The target is a DUF1279 domain-containing protein from Stentor coeruleus.

Target sequence: MASLFENWKKHLEEIGIDKNQIIKGTFVFTGIASLYVTSLWGLCYVLSPTRYLVNTIKWNYLTKAYENGMMKAKEAKFLQKMPEQYRGRLTLSFGEMLALKVVLAPVGLPFKVWLTVKIMQVTNQR

Starting minibinder sequence: SREERRRRRRRRIISILIKSMITTTVVQYAAVYNNIDAVAVEDFVGYYTFIKVLKVLYEDEEEE

A model of the two together, with the target as the first chain:
Amino acid sequence: MASLFENWKKHLEEIGIDKNQIIKGTFVFTGIASLYVTSLWGLCYVLSPTRYLVNTIKWNYLTKAYENGMMKAKEAKFLQKMPEQYRGRLTLSFGEMLALKVVLAPVGLPFKVWLTVKIMQVTNQR
Amino acid sequence: SREERRRRRRRRIISILIKSMITTTVVQYAAVYNNIDAVAVEDFVGYYTFIKVLKVLYEDEEEE
Repeated sequence: MASLFENWKKHLEEIGIDKNQIIKGTFVFTGIASLYVTSLWGLCYVLSPTRYLVNTIKWNYLTKAYENGMMKAKEAKFLQKMPEQYRGRLTLSFGEMLALKVVLAPVGLPFKVWLTVKIMQVTNQR
Repeated sequence: SREERRRRRRRRIISILIKSMITTTVVQYAAVYNNIDAVAVEDFVGYYTFIKVLKVLYEDEEEE
């Protein structure tokens, strides 16, 4: 396991990418991914779009993703600590967000990468 | 020619993104039906894809 980090570092050096750019890019990507997840969670809290789609389209893949997301949401300890009056809706919306994130991944992933690259290009201009 | 290198870079980035869409679709489908943590897999694939795109960008920047 410790050698995995050494191999990754070797790969970065062989590529020739500046270590500062890797660190900046990792930070920016993490920020973009966090905003994406938070935005999806807010959307699910307000509109419940995933539950609507499951009941309307009746797609096995979406239904299974919804079930998996709900299981993970019910296991999340930070949600169990929320005030009881909000806990139910927060847990449901979190599970919907996880399911929606998984289903939209083929589009969401390129979007996050593209946006991160654009931010890197803009902030690297002098 | 800088214009030819810019067109090649753009095509390479688009190719990487298209391949990532196909890979993500297959991997997420398999993860959902096998009860694998599809959320973690997406984040890992996304970061890997970003690093590949970053390599393409900095290869061309060194030539300018």

All structures and binding changes described here are computational predictions, not experimental observations.

## Round 1

Q28F replaces a glutamine on the binder's first helix that rests against target Ala105. The mutation is a predicted loss for binding and is discarded. Phe28 reaches target Val102 as well as Ala105, but distant contacts with target Val117 and Gln21 disappear, so the rigid ring may shift how the binder sits.

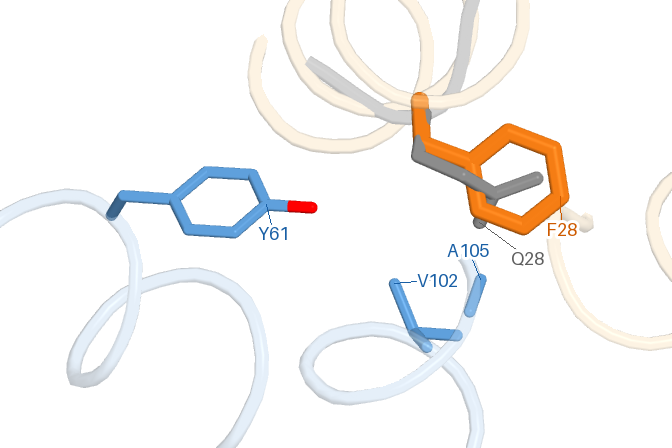
Q28F beside target Tyr61, Val102 and Ala105, with the old side chain gray, the new one orange and target residues blue. The close-ups each come from a single predicted structure, whose polar contacts are dashed; the discussion ignores those that don't recur across predictions.

## Round 2

T25H+Y47Q alters Thr25, which grazes target Pro106, and second-helix Tyr47, which hydrogen-bonds to target Thr26 and lies against Thr26 and Phe29. The computed outcome for binding is a decline, and neither is kept. His25 meets Pro106, while Gln47 holds only Phe29. Losing the aromatic ring may be responsible, although the mutations are not separated.

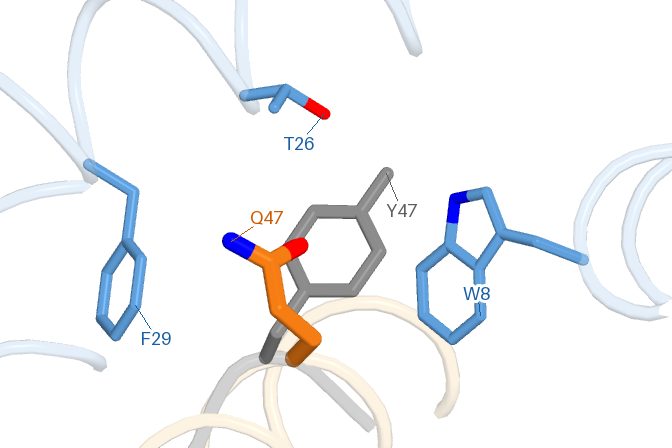
Y47Q with target Trp8, Thr26 and Phe29.

## Round 3

S20A removes a first-helix hydroxyl at the fringe of target Leu109 and Pro110. The model suggests that this leaves the binder holding more tightly, and it becomes the baseline. Ala20 settles against Leu109, whose nonpolar surface probably suits a methyl group better than a hydroxyl.

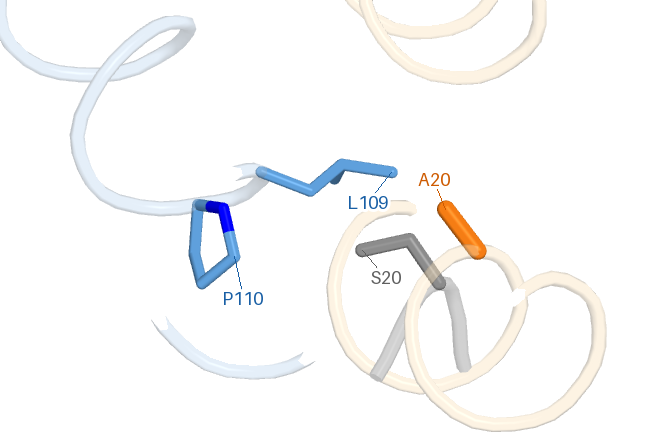
S20A with target Leu109 and Pro110.

## Round 4

D43E lengthens a second-helix acid that forms salt bridges with target Lys101 and Lys112. Its predicted effect is to leave affinity essentially unchanged, so Asp43 stays. Glu43 pairs with the same lysines, suggesting that charge matters more than length here.

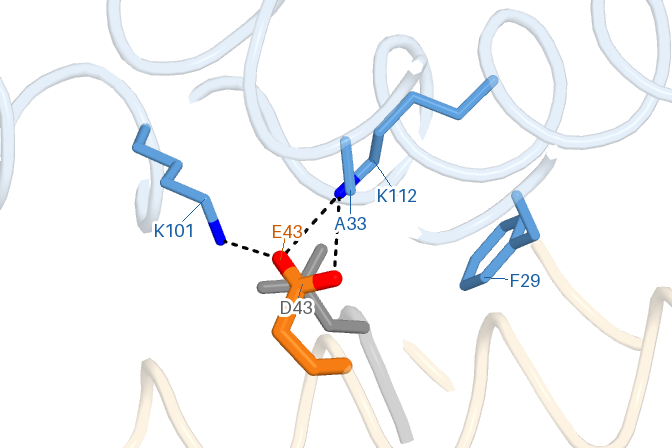
D43E with target Phe29, Ala33, Lys101 and Lys112.

## Round 5

Q28M replaces binder Gln28, which in this baseline touches target Val102. Judged against the baseline, it confers no appreciable change in modelled binding and is not adopted. Met28 spans target Val102 and Ala105, as phenylalanine does, but its flexible chain may be easier to accommodate.

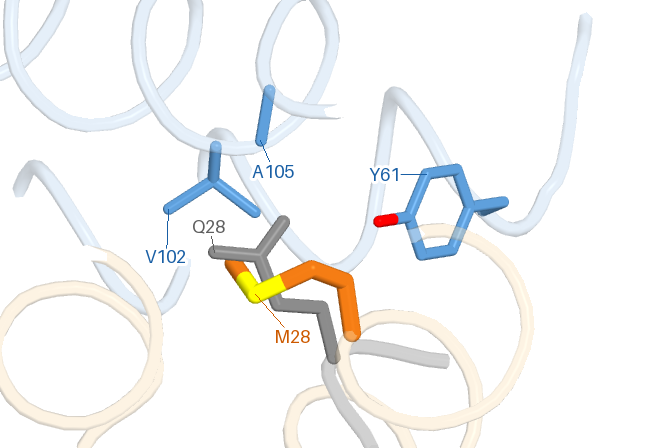
Q28M with target Tyr61, Val102 and Ala105.

## Round 6

E42N changes a second-helix glutamate that pairs with target Lys101 and Lys112, hydrogen-bonds to the Leu109 backbone and nestles among Ala105, Gly108 and Leu109. It counts as a loss for predicted binding and is rejected. Asn42 only skims the lysines and Ala105, probably because a shorter, neutral amide cannot sustain this network.

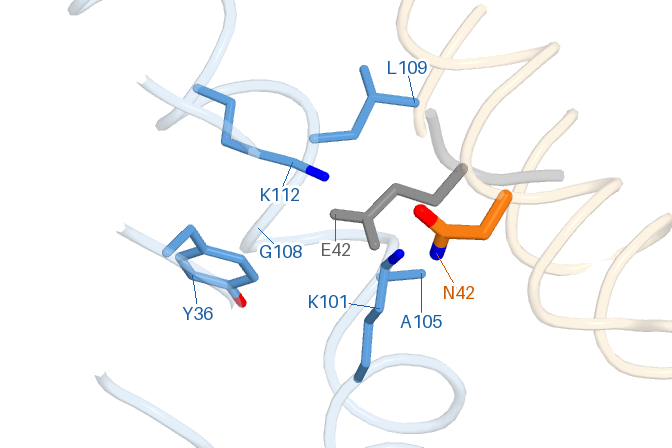
E42N with target Lys101, Ala105, Leu109 and Lys112.

## Round 7

D37R+E42A+Y58F alters loop residue Asp37, paired with target Lys72, the lysine-bridging Glu42, and second-helix Tyr58, now without a stable partner. The predicted result is a decline in binding, and the baseline stands. Arg37 brings positive charge near Lys72, Ala42 loses the salt bridges, and Phe58 meets target Gln21. The charge changes are plausible causes, though neither is isolated.

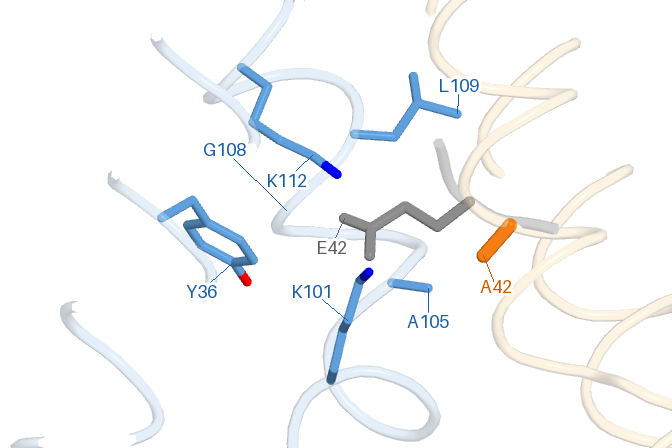
E42A with target Lys101, Ala105, Leu109 and Lys112.

## Round 8

A20Y enlarges the binder alanine that sits against target Leu109. This is expected to leave the binder holding less tightly, so Ala20 remains. Tyr20 hardly engages Leu109 despite its size. Together with the serine comparison, this suggests a preference for a small nonpolar residue.

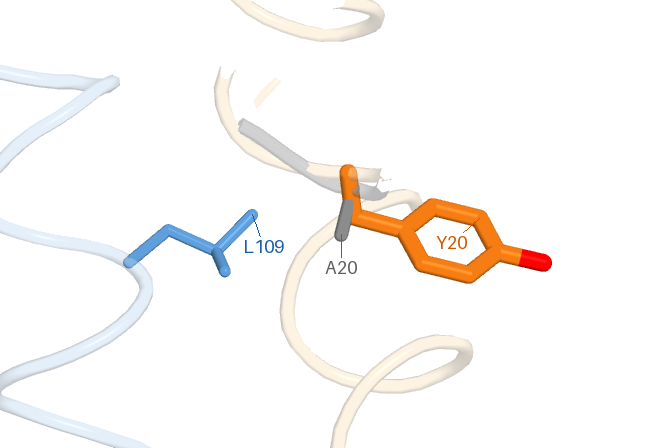
A20Y with target Leu109.

## Round 9

T25L+Q28I replaces Thr25, at the edge of target Pro106, and Gln28, against target Val102. The pair lowers computed affinity and is dropped. Leu25 engages Pro106, but Ile28 only brushes target Tyr61 and Val102, and binder Tyr33 loses its hydrogen bond to the Tyr61 backbone. A β-branched residue may fit position 28 poorly, although Leu25 could also contribute.

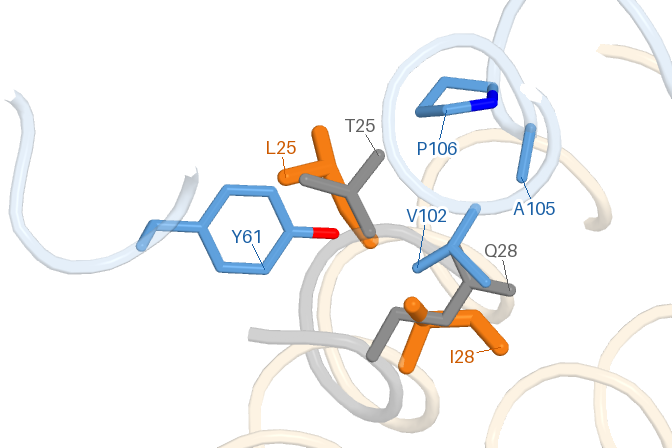
T25L+Q28I with target Tyr61, Val102, Ala105 and Pro106.

## Round 10

M21A+E42R+V45Q changes first-helix Met21, against target Pro106 and Pro110, the lysine-paired Glu42, and second-helix Val45, against target Leu109. Relative to the baseline, the set confers greatly diminished predicted binding and is rejected. The binder cannot be placed reliably, so its new contacts are unknown. Repulsion between Arg42 and the target lysines may compound the removal of nonpolar surface.

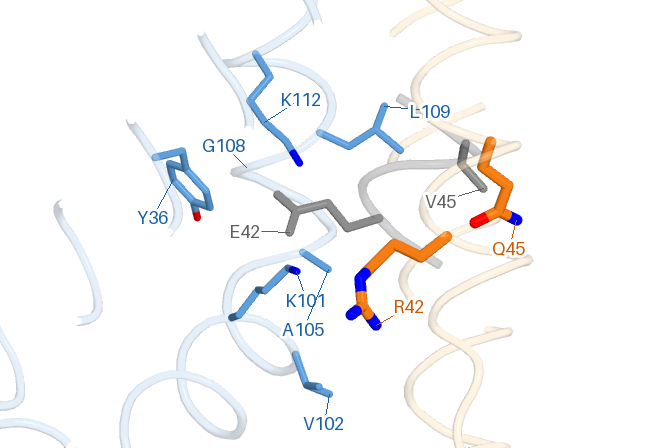
E42R+V45Q with target Lys101, Ala105, Leu109 and Lys112.

## Round 11

R9M+I51F+Y58L alters second-helix Ile51, which grazes target Ile22, along with first-helix Arg9 and second-helix Tyr58, neither stably engaged. The combination is a predicted win for binding and becomes the baseline. Phe51 lies among target Trp8, Leu12, Ile17, Ile22 and Gly25, Leu58 touches target Ile17, and Met9 remains free. Binder Tyr47 moves its hydrogen bond from target Thr26 to Thr30. Added hydrophobic burial probably helps, but no single mutation can be credited.

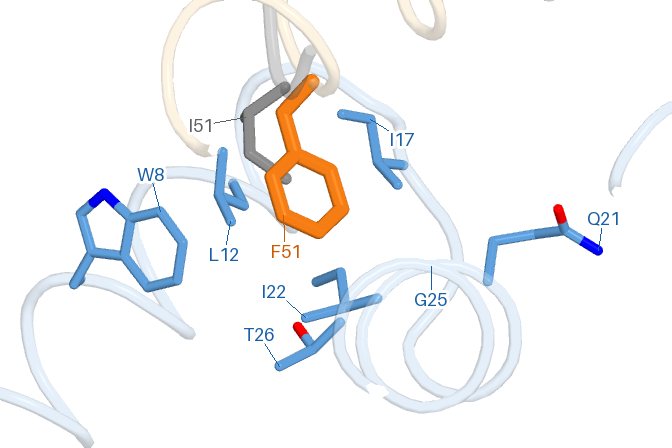
I51F with target Trp8, Leu12, Ile17, Ile22 and Gly25.

## Round 12

M21S+Q28M+V45L+V53A replaces Met21 on target Pro106 and Pro110, Gln28, now hydrogen-bonded to the target Val102 backbone, Val45 on target Leu109, and Val53, loosely beside target Val113 and Val117. The modelled outcome for binding is an improvement, and all four are carried forward.

Ser21 hydrogen-bonds to the Pro106 backbone and Met28 rests on Val102, while Leu45 and Ala53 make only glancing contact. Binder Leu17 gains target Trp114, and binder Thr24 gains target Ala105 and Pro106, although Ala20 leaves Leu109. The first helix may therefore seat more favorably.

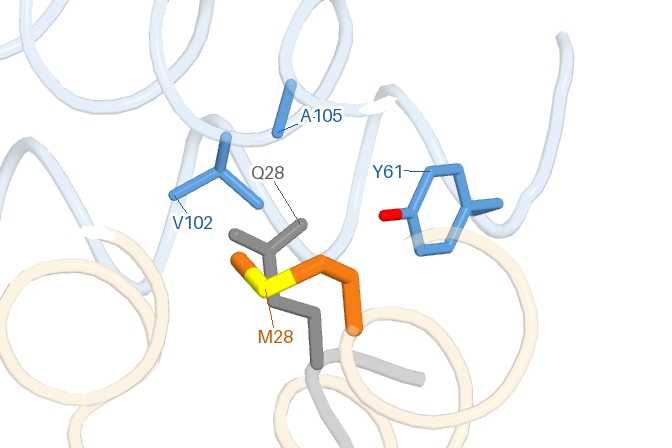
Q28M with target Tyr61, Val102 and Ala105.

## Round 13

D37G+Y47L+L57N alters Asp37, paired with target Lys72, Tyr47, which engages target Phe29 and Thr30, and second-helix Leu57, against target Gln121. Together they sharply lower predicted affinity, and none is kept. Gly37 loses the salt bridge, Leu47 retains Phe29 without the Thr30 hydrogen bond, and Asn57 adds a hydrogen bond to Gln121. Binder Tyr33 also loses its bonds to target Asn60 and Tyr61. Lost polar anchors and a more flexible loop could both contribute.

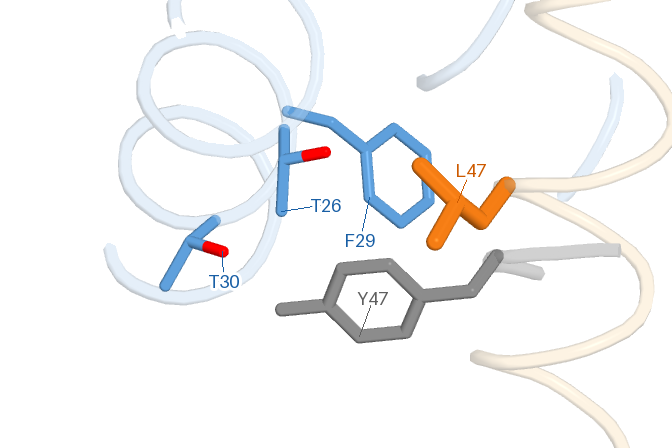
Y47L with target Thr26, Phe29 and Thr30.

## Round 14

N35L+F51W changes loop residue Asn35, hydrogen-bonded to target Lys64, and Phe51, which now only skims target Ile22 and Thr26. Compared with the baseline, the pair confers weaker computed binding and is set aside. Trp51 hydrogen-bonds to Thr26, but Leu35 finds no lasting partner. The lost loop bond or the larger ring may outweigh that gain.

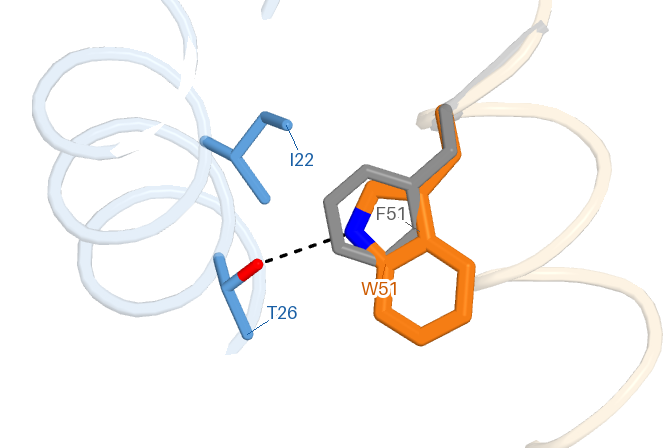
F51W with target Ile22 and Thr26.

## Round 15

V39D+D60W acts on opposite ends of the second helix, where Val39 touches target Lys72 and Leu98 and Asp60 has no consistent contact. The pair is a win for modelled binding and enters the baseline. Asp39 forms salt bridges with target Lys72 and Lys101 while retaining Leu98. Trp60 remains unengaged, making charge complementarity the likelier explanation, although V39D is not tested alone.

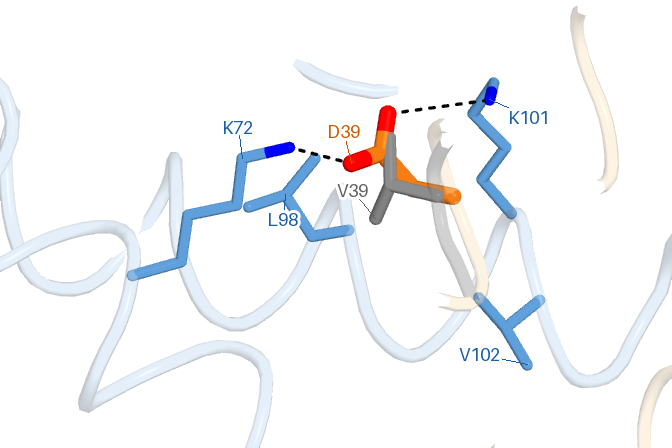
V39D with target Lys72, Leu98, Lys101 and Val102.

## Round 16

S21L+E42Y+G46N+F51M replaces Ser21, bonded to the target Pro106 backbone, the lysine-paired Glu42, second-helix Gly46, near target Phe29, Leu109 and Val113, and Phe51, against target Ile22. The binder is expected to hold less tightly, and the baseline is retained. Tyr42 and Asn46 both hydrogen-bond to target Lys112, Leu21 touches Pro106 without the bond, and Met51 scarcely reaches Ile22. Neutral hydrogen bonds may substitute poorly for the Glu42 salt bridges, though the other changes could also matter.

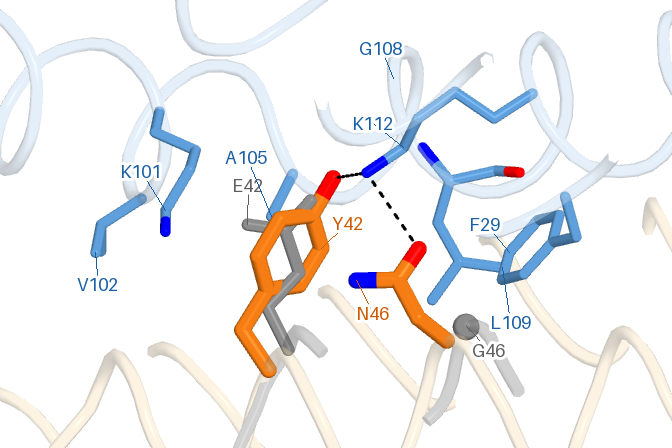
E42Y+G46N with target Phe29, Lys101, Ala105, Leu109 and Lys112.

## Final design

The best design carries R9M+S20A+M21S+Q28M+V39D+V45L+I51F+V53A+Y58L+D60W and is predicted to bind far better than the starting one.

Final sequence: SREERRRRMRRRIISILIKASITTTVVMYAAVYNNIDADAVEDFLGYYTFFKALKVLLEWEEEE

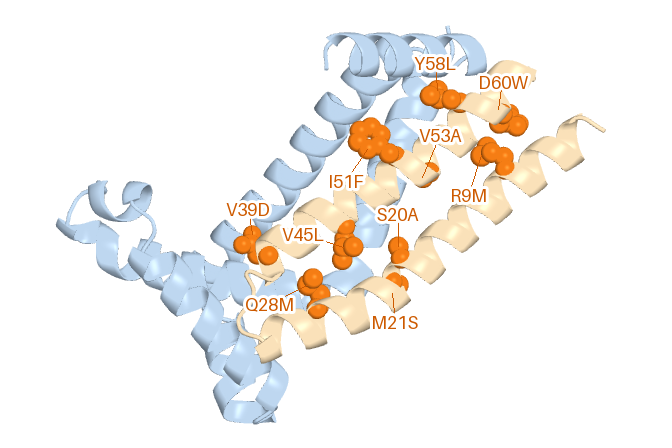
The final complex, with the target pale blue, the binder pale orange and side chains that differ from the start as orange spheres.

The predictions favor acidic residues at binder positions 37, 39, 42 and 43, facing target Lys72, Lys101 and Lys112. Glu42 has the clearest support, since every variant lacking it fares worse, whereas position 43 accepts either acid.

Nonpolar contacts flank this charged patch. Binder Leu17, Thr24, Thr49 and Phe50 cover the target stretch from Ala105 to Met120, and binder Tyr29, Val32 and Tyr33 gather around target Tyr61, although none of these is varied. The model prefers a small nonpolar residue at position 20 and flexible glutamine or methionine at 28. Support for hydrogen-bonding Ser21, Asn35 and Tyr47, and for hydrophobic Phe51 and Leu58, comes only from combined mutations.

The predictions disfavor neutralizing or reversing the acidic patch and placing aromatic rings at 20 or 28. Less certainly, they also disfavor enlarging Thr25, branching at 28 and removing the ring at 47.